Changing a minibinder against a VOC domain-containing protein, step by step

The target is a VOC domain-containing protein, with this sequence: MILGVDHVQITIPKGAEEEGKSFYCDILGLKEVEKPDSLKGRGGFWLEAGSLQVHVGTEEGFDRLSTKAHVAYQVEDISFWRDRLSENKIEIFDSVPIPGFERFEFRDPFGNRVEMIQEIK

The starting minibinder has this sequence: SLEEQLDLLRRAAFEQLREDSRGLDRPRRSFARSRLGAALFRVEKALESGSATREEIVEEFRQAMARMERVVGQEGVFRGVAEVFEARLALLQ

This is the structural model for those sequences.
């Protein structure tokens, strides 16, 4: 029996870890967690997002602007996030509506699609 | 005023970006526009706070442009934007 999702992985360019942490930790408020010693190296970092982890790896040659793949983060107050992203000059685009939810998308500094979603009812 | 000079710098940078990104597809043009706005915002904050030297600001902006080029997959494409930025920044008092 599958019990759930343990983590998701996204990638950023090699050497972009500091900008990645500035975005995901400082702007999005995710908490960095320590990687196990066996996986410690110079590449990537791990984040906590509620009960899941987001593993940020490094990858060259990936065209992030052409894929539909993305992570959707559940948020408590989607209006707050619209304002915070606008304050940081991050362009937001709306997605096709899902009844009972409010959601929007944006891109991280490396072109990854990111979605934020909140159940309204 | 500094606000007026920064507005002129922003306008010049975006005008140059529009020129330099003419050959890019729509997702790349949209991404570049968004990232330029974010980079200029950081420059404005640094100038207003006095938290960085002009050399540090120029270097950070150059690195932001190089990262944009890497993401859109076209080295050197935003050199004109960087040149406009540096020229306009040098005119600020």
């Amino acid at each position: 029996m599958i019990l759930g999702v343990d983590h998701v992985q996204i990638t950023i360019p090699k050497g972009a870890e500091e900008e990645g942490k500035s975005f995901y930790c400082d702007i999005l408020g995710l908490k960095e967690v320590e990687k196990p010693d066996s996986l410690k190296g110079r590449g990537g970092f791990w984040l906590e997002a509620g009960s899941l982890q987001v593993h940020v790896g490094t990858e060259e040659g990936f065209d992030r602007l052409s894929t539909k793949a993305h992570v959707a983060y559940q948020v408590e107050d989607i209006s707050f996030w619209r304002d915070r992203l606008s304050e940081n000059k991050i362009e937001i685009f709306d997605s096709v509506p899902i009844p009972g939810f409010e959601r929007f998308e944006f891109r991280d500094p490396f072109g990854n699609r990111v979605e934020m979603i909140q159940e309204i009812k | 005023s500094l606000e007026e000079q920064l507005d002129l710098l922003r306008r010049a940078a975006f005008e140059q970006l529009r020129e330099d990104s003419r050959g890019l597809d729509r997702p790349r043009r949209s991404f570049a526009r968004s990232r330029l706005g974010a980079a200029l915002f950081r420059v404005e904050k640094a100038l207003e706070s006095g938290s960085a030297t002009r050399e540090e600001i120029v270097e950070e902006f150059r690195q932001a442009m190089a990262r944009m080029e890497r993401v859109v997959g076209q080295e050197g494409v935003f050199r004109g934007v960087a040149e406009v930025f540096e020229a306009r920044l040098a005119l600020l008092q």

All structures and binding outcomes here are computer predictions, and none has been measured.

The first step is R35S, in the binder's second helix. Set against the starting design, the variant is predicted to bind far better. R35 forms a salt bridge with target E19 and lies against target P109. Serine gives up the bridge but stays on P109 and hydrogen-bonds to its backbone. The binder also shifts, bringing its F14 to target K89 and its R26 to target E91 and F93, while its R28 leaves target D63. A smaller side chain may let the helix settle more favorably. This variant becomes the template, the design that further mutations are made on and compared with.

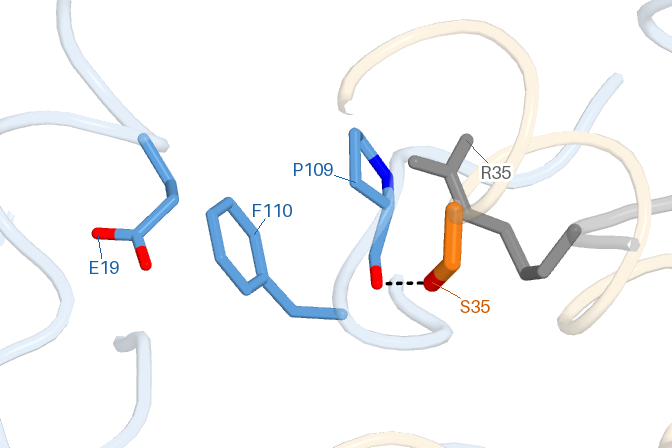
R35S beside target E19, P109 and F110, with the old side chain in gray, the new one in orange and target residues in blue. Only one of the repeated predictions is pictured each time, with dashes for its possible hydrogen bonds; a bond that most other predictions lack is treated as absent in the text.

Modelled binding after A38V, a turn along the same helix, is stronger. Alanine touches only target P109, whereas valine also reaches target F23, and binder R42 gains a hydrogen bond to target S22. The added methyl groups probably fill out a hydrophobic patch. The template now carries R35S/A38V.

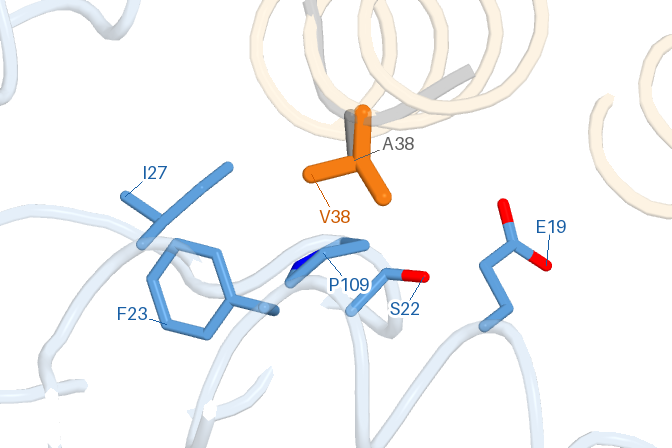
A38V with target E19, S22, F23, I27 and P109.

With F14L, in the first helix, the predicted interaction is undisturbed. Leucine rests against target K89 as phenylalanine does, so an aromatic ring seems unnecessary there. The template keeps F14.

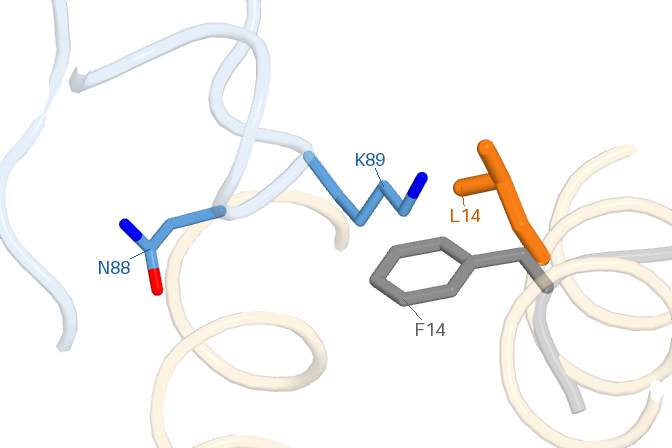
F14L with target N88 and K89.

The S30A variant's affinity is estimated to be close to the template's. In the second helix, serine touches target F93, and alanine adds target E91 and R107. Neither the hydroxyl nor the extra contacts appear to matter much, and S30 stays.

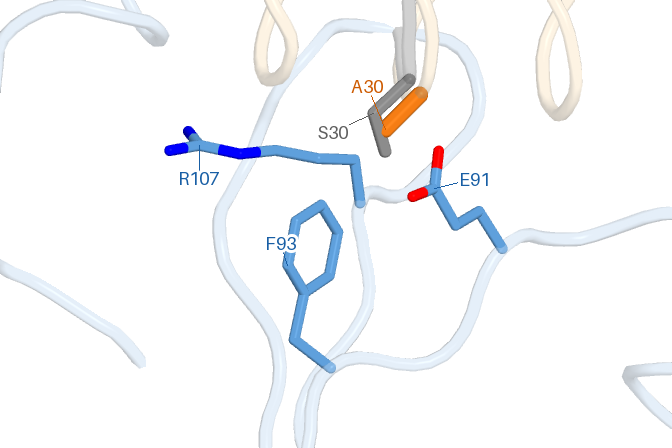
S30A with target E91, F93 and R107.

Next, the F31D variant is compared with the template, and its predicted binding is far inferior. F31, also in the second helix, covers target P109, F110 and G111. With aspartate, no reliable bound arrangement emerges, so its contacts cannot be read. A short, charged side chain is probably a poor cover for this nonpolar loop, because burying a carboxylate strips away its water. F31 is retained.

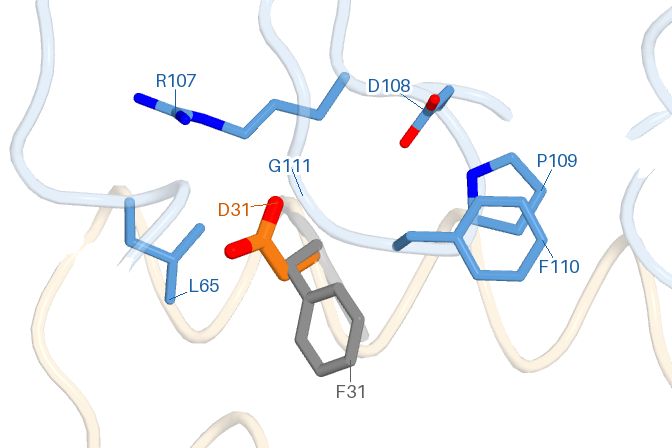
F31D, laid onto the earlier design's pose, with target L65 and R107 through G111.

Binding after R42K, further along that helix, is computed to be much weaker. Arginine lies along target E18, E19 and S22, hydrogen-bonding to the E18 backbone and to S22. Lysine forms salt bridges with both glutamates but loses those hydrogen bonds, and binder E60 comes close to the like-charged target E19. Positive charge alone is evidently not enough, perhaps because arginine's broad, flat tip offers more ways to bond and pack. The mutation is dropped.

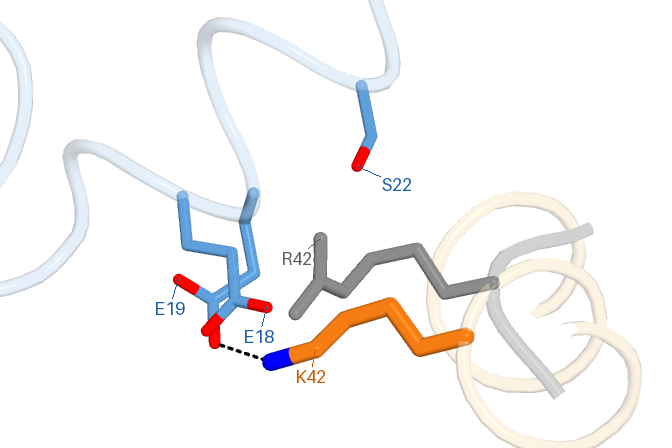
R42K with target E18, E19 and S22.

R42Q is predicted to undermine the interaction, though less severely. Glutamine keeps the hydrogen bond to target S22 but leaves E18 and E19, and binder F41 slips off target I27. The S22 bond may explain why glutamine fares better than lysine, while arginine alone combines it with reach to the glutamates. R42 remains.

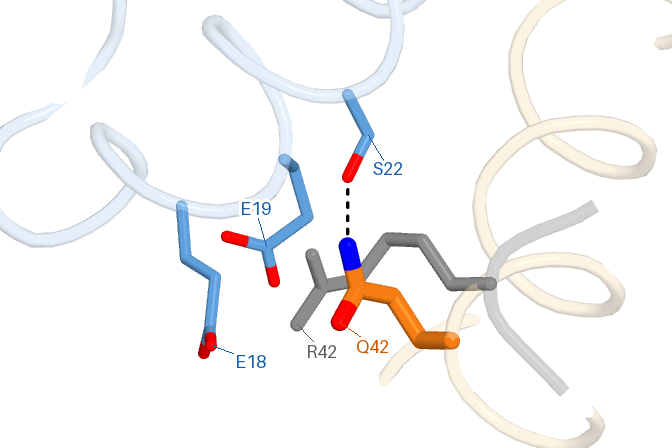
R42Q with target E18, E19 and S22.

For the neighboring F41L, estimated affinity is about that of the template. Phenylalanine sits against target S22, D26 and I27, while leucine only grazes S22 and D26. Binder R42 loses target E18, and binder R29 replaces R26 as the salt-bridge partner of target E91. New contacts elsewhere may offset the looser fit. The template is unchanged.

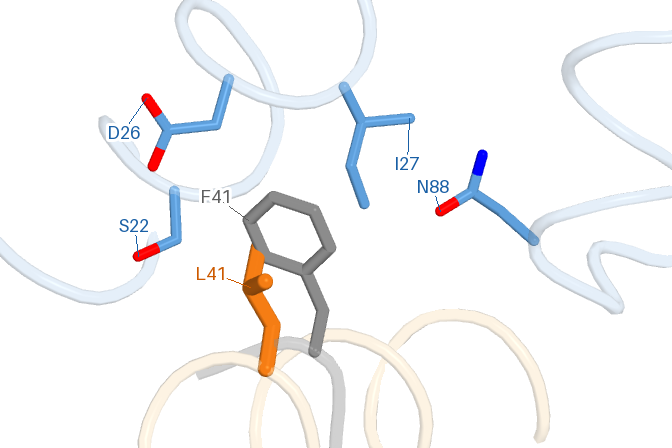
F41L with target S22, D26, I27 and N88.

The R26P variant, altered near the start of the second helix, is indistinguishable from the template in predicted binding. Arginine's salt bridge with target E91 and contact with target F93 disappear, and proline makes no lasting contact. That bridge apparently adds little, as is common for charge pairs open to water. Proline is not adopted.

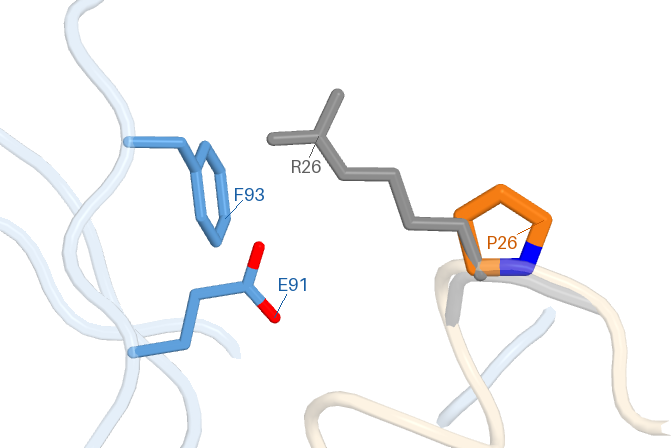
R26P with target E91 and F93.

Expected binding after S34T, in the middle of the same helix, is about the same. Serine touches target I90 and hydrogen-bonds to the backbone of target R107. Threonine preserves both and also packs against target F23, R107, D108 and P109. There seems to be room for a methyl group but little reward for it, so S34 stays.

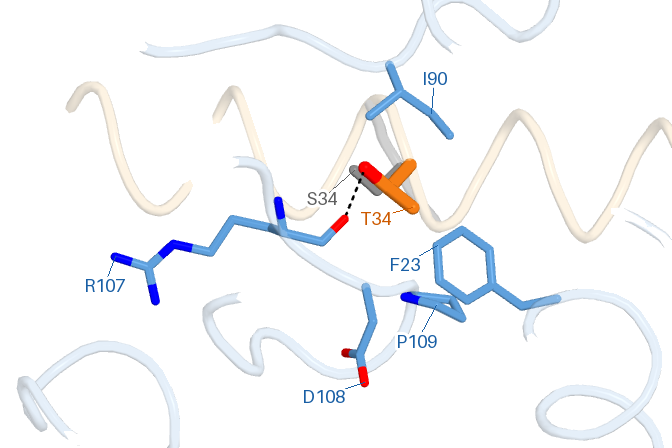
S34T with target F23, I90, R107, D108 and P109.

F41D weakens the modelled interaction. In place of the ring's contacts with target S22, D26 and I27, aspartate just brushes S22. Binder R42 loses target E18, as it does with leucine here, but now also its hydrogen bond to target S22. That loss, or a negative charge near target D26, could explain why aspartate is costly where leucine is tolerated. F41 is kept.

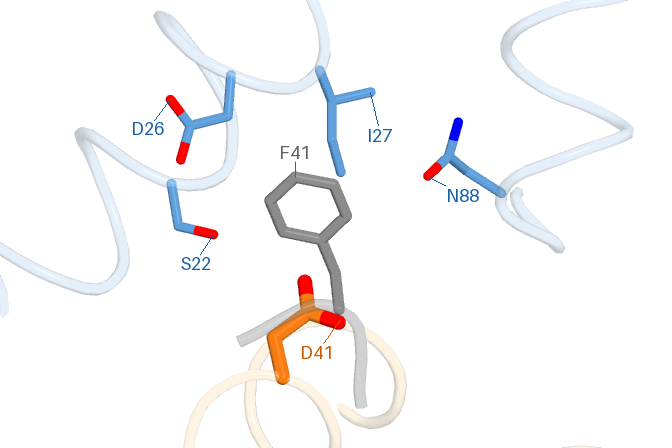
F41D with target S22, D26, I27 and N88.

The F31M variant's affinity is estimated to be near the template's. Methionine keeps target F110 and G111 and trades P109 for L65, while binder M68 and V71 reach target F110 and P13, respectively. Taken with F31D, this suggests that the position needs hydrophobic bulk, aromatic or not. F31 stays in the template.

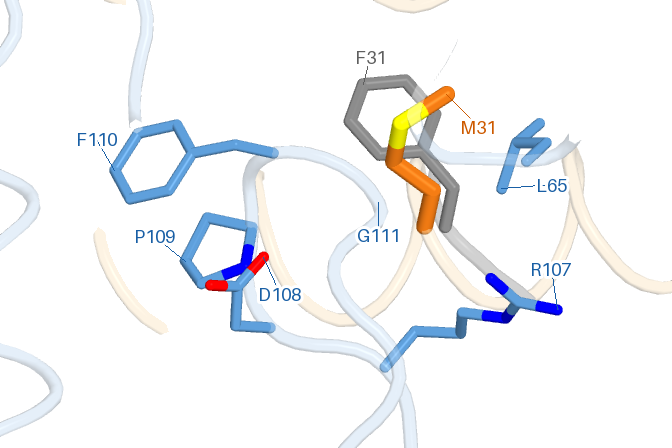
F31M with target L65 and R107 through G111.

When the S35A variant is set against the template, predicted binding is essentially equal. Both side chains rest on target P109. Since alanine has no hydroxyl, the gain from R35S probably comes from removing the bulky, charged arginine more than from serine's hydrogen bonding. S35 is retained.

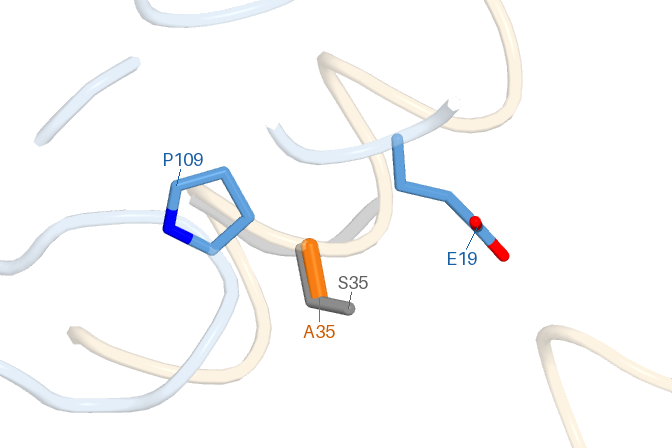
S35A with target E19 and P109.

Computed binding after R28Y, early in the second helix, is far weaker. Both arginine and tyrosine lie against target L65, and the only other change is that binder S34 touches target D108. These contacts do not explain the drop. The template keeps R28.

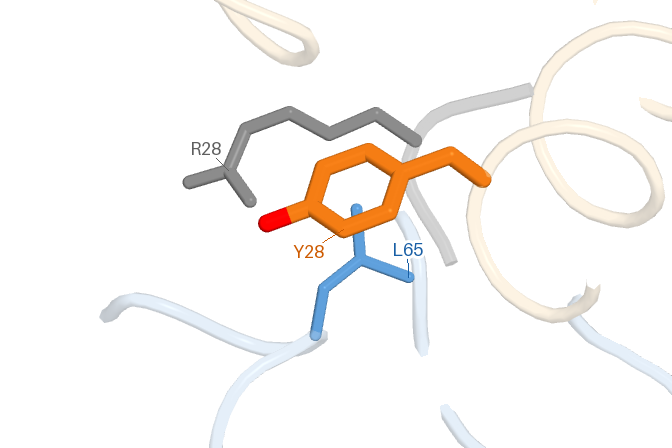
R28Y with target L65.

With S34M, the interaction is predicted to suffer. Methionine spreads over target F23, I90 and F106 through P109, but cannot make serine's side-chain hydrogen bond to the R107 backbone, although binder S30 now bonds to that backbone. Since threonine is tolerated, the site seems to prefer a small hydroxyl-bearing residue to a long one with more contacts. The mutation is discarded.

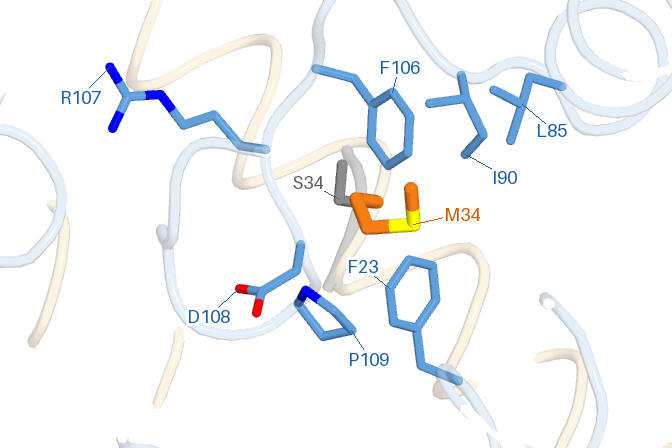
S34M with target F23, L85, I90 and F106 through P109.

The G37S variant's affinity is estimated to be higher than the template's. Glycine, in the second helix, scarcely meets target N88, whereas serine hydrogen-bonds to its backbone, and binder S34 gains contact with target D108. The new bond is the likely benefit, and replacing flexible glycine may also steady the helix. G37S joins the template.

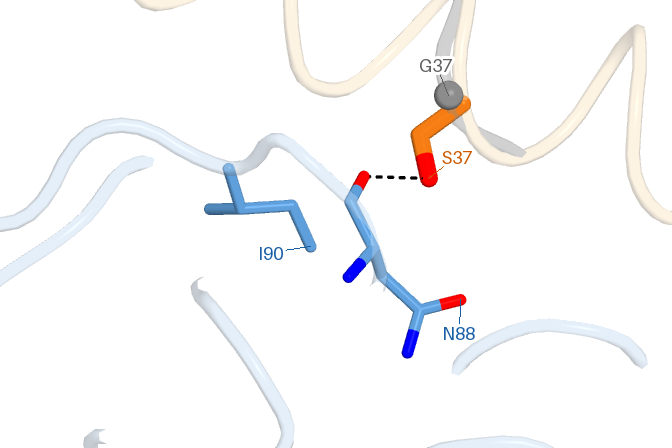
G37S with target N88 and I90.

The best design overall is R35S/G37S/A38V. It is predicted to bind far better than the starting design, through a confidently modelled interface, and has this sequence: SLEEQLDLLRRAAFEQLREDSRGLDRPRRSFARSSLSVALFRVEKALESGSATREEIVEEFRQAMARMERVVGQEGVFRGVAEVFEARLALLQ

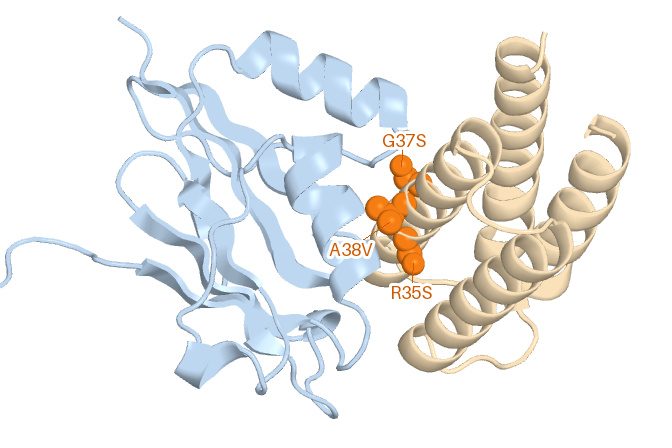
The final complex, with the target in pale blue, the binder in pale orange and the side chains that differ from the start as orange spheres.

The predictions favor an interface carried by the binder's second helix. They favor a large hydrophobic residue at 31, phenylalanine or methionine, over the target loop from P109 to G111, valine at 38 against target F23 and P109, and phenylalanine or leucine at 41 near target S22 and D26. Between these, small side chains do best: serine or threonine at 34 bonding to the target R107 backbone, serine or alanine at 35 on target P109, and serine at 37 bonding to the target N88 backbone. Arginine is preferred at 42, along target E18, E19 and S22, and over tyrosine at 28, for unclear reasons.

Binder positions 14, 26 and 30 tolerate the changes tried. The predictions argue against aspartate at 31 or 41, methionine at 34, arginine at 35, and lysine or glutamine at 42. On this target, a side chain's fit appears to matter more than added salt bridges or a longer list of contacts.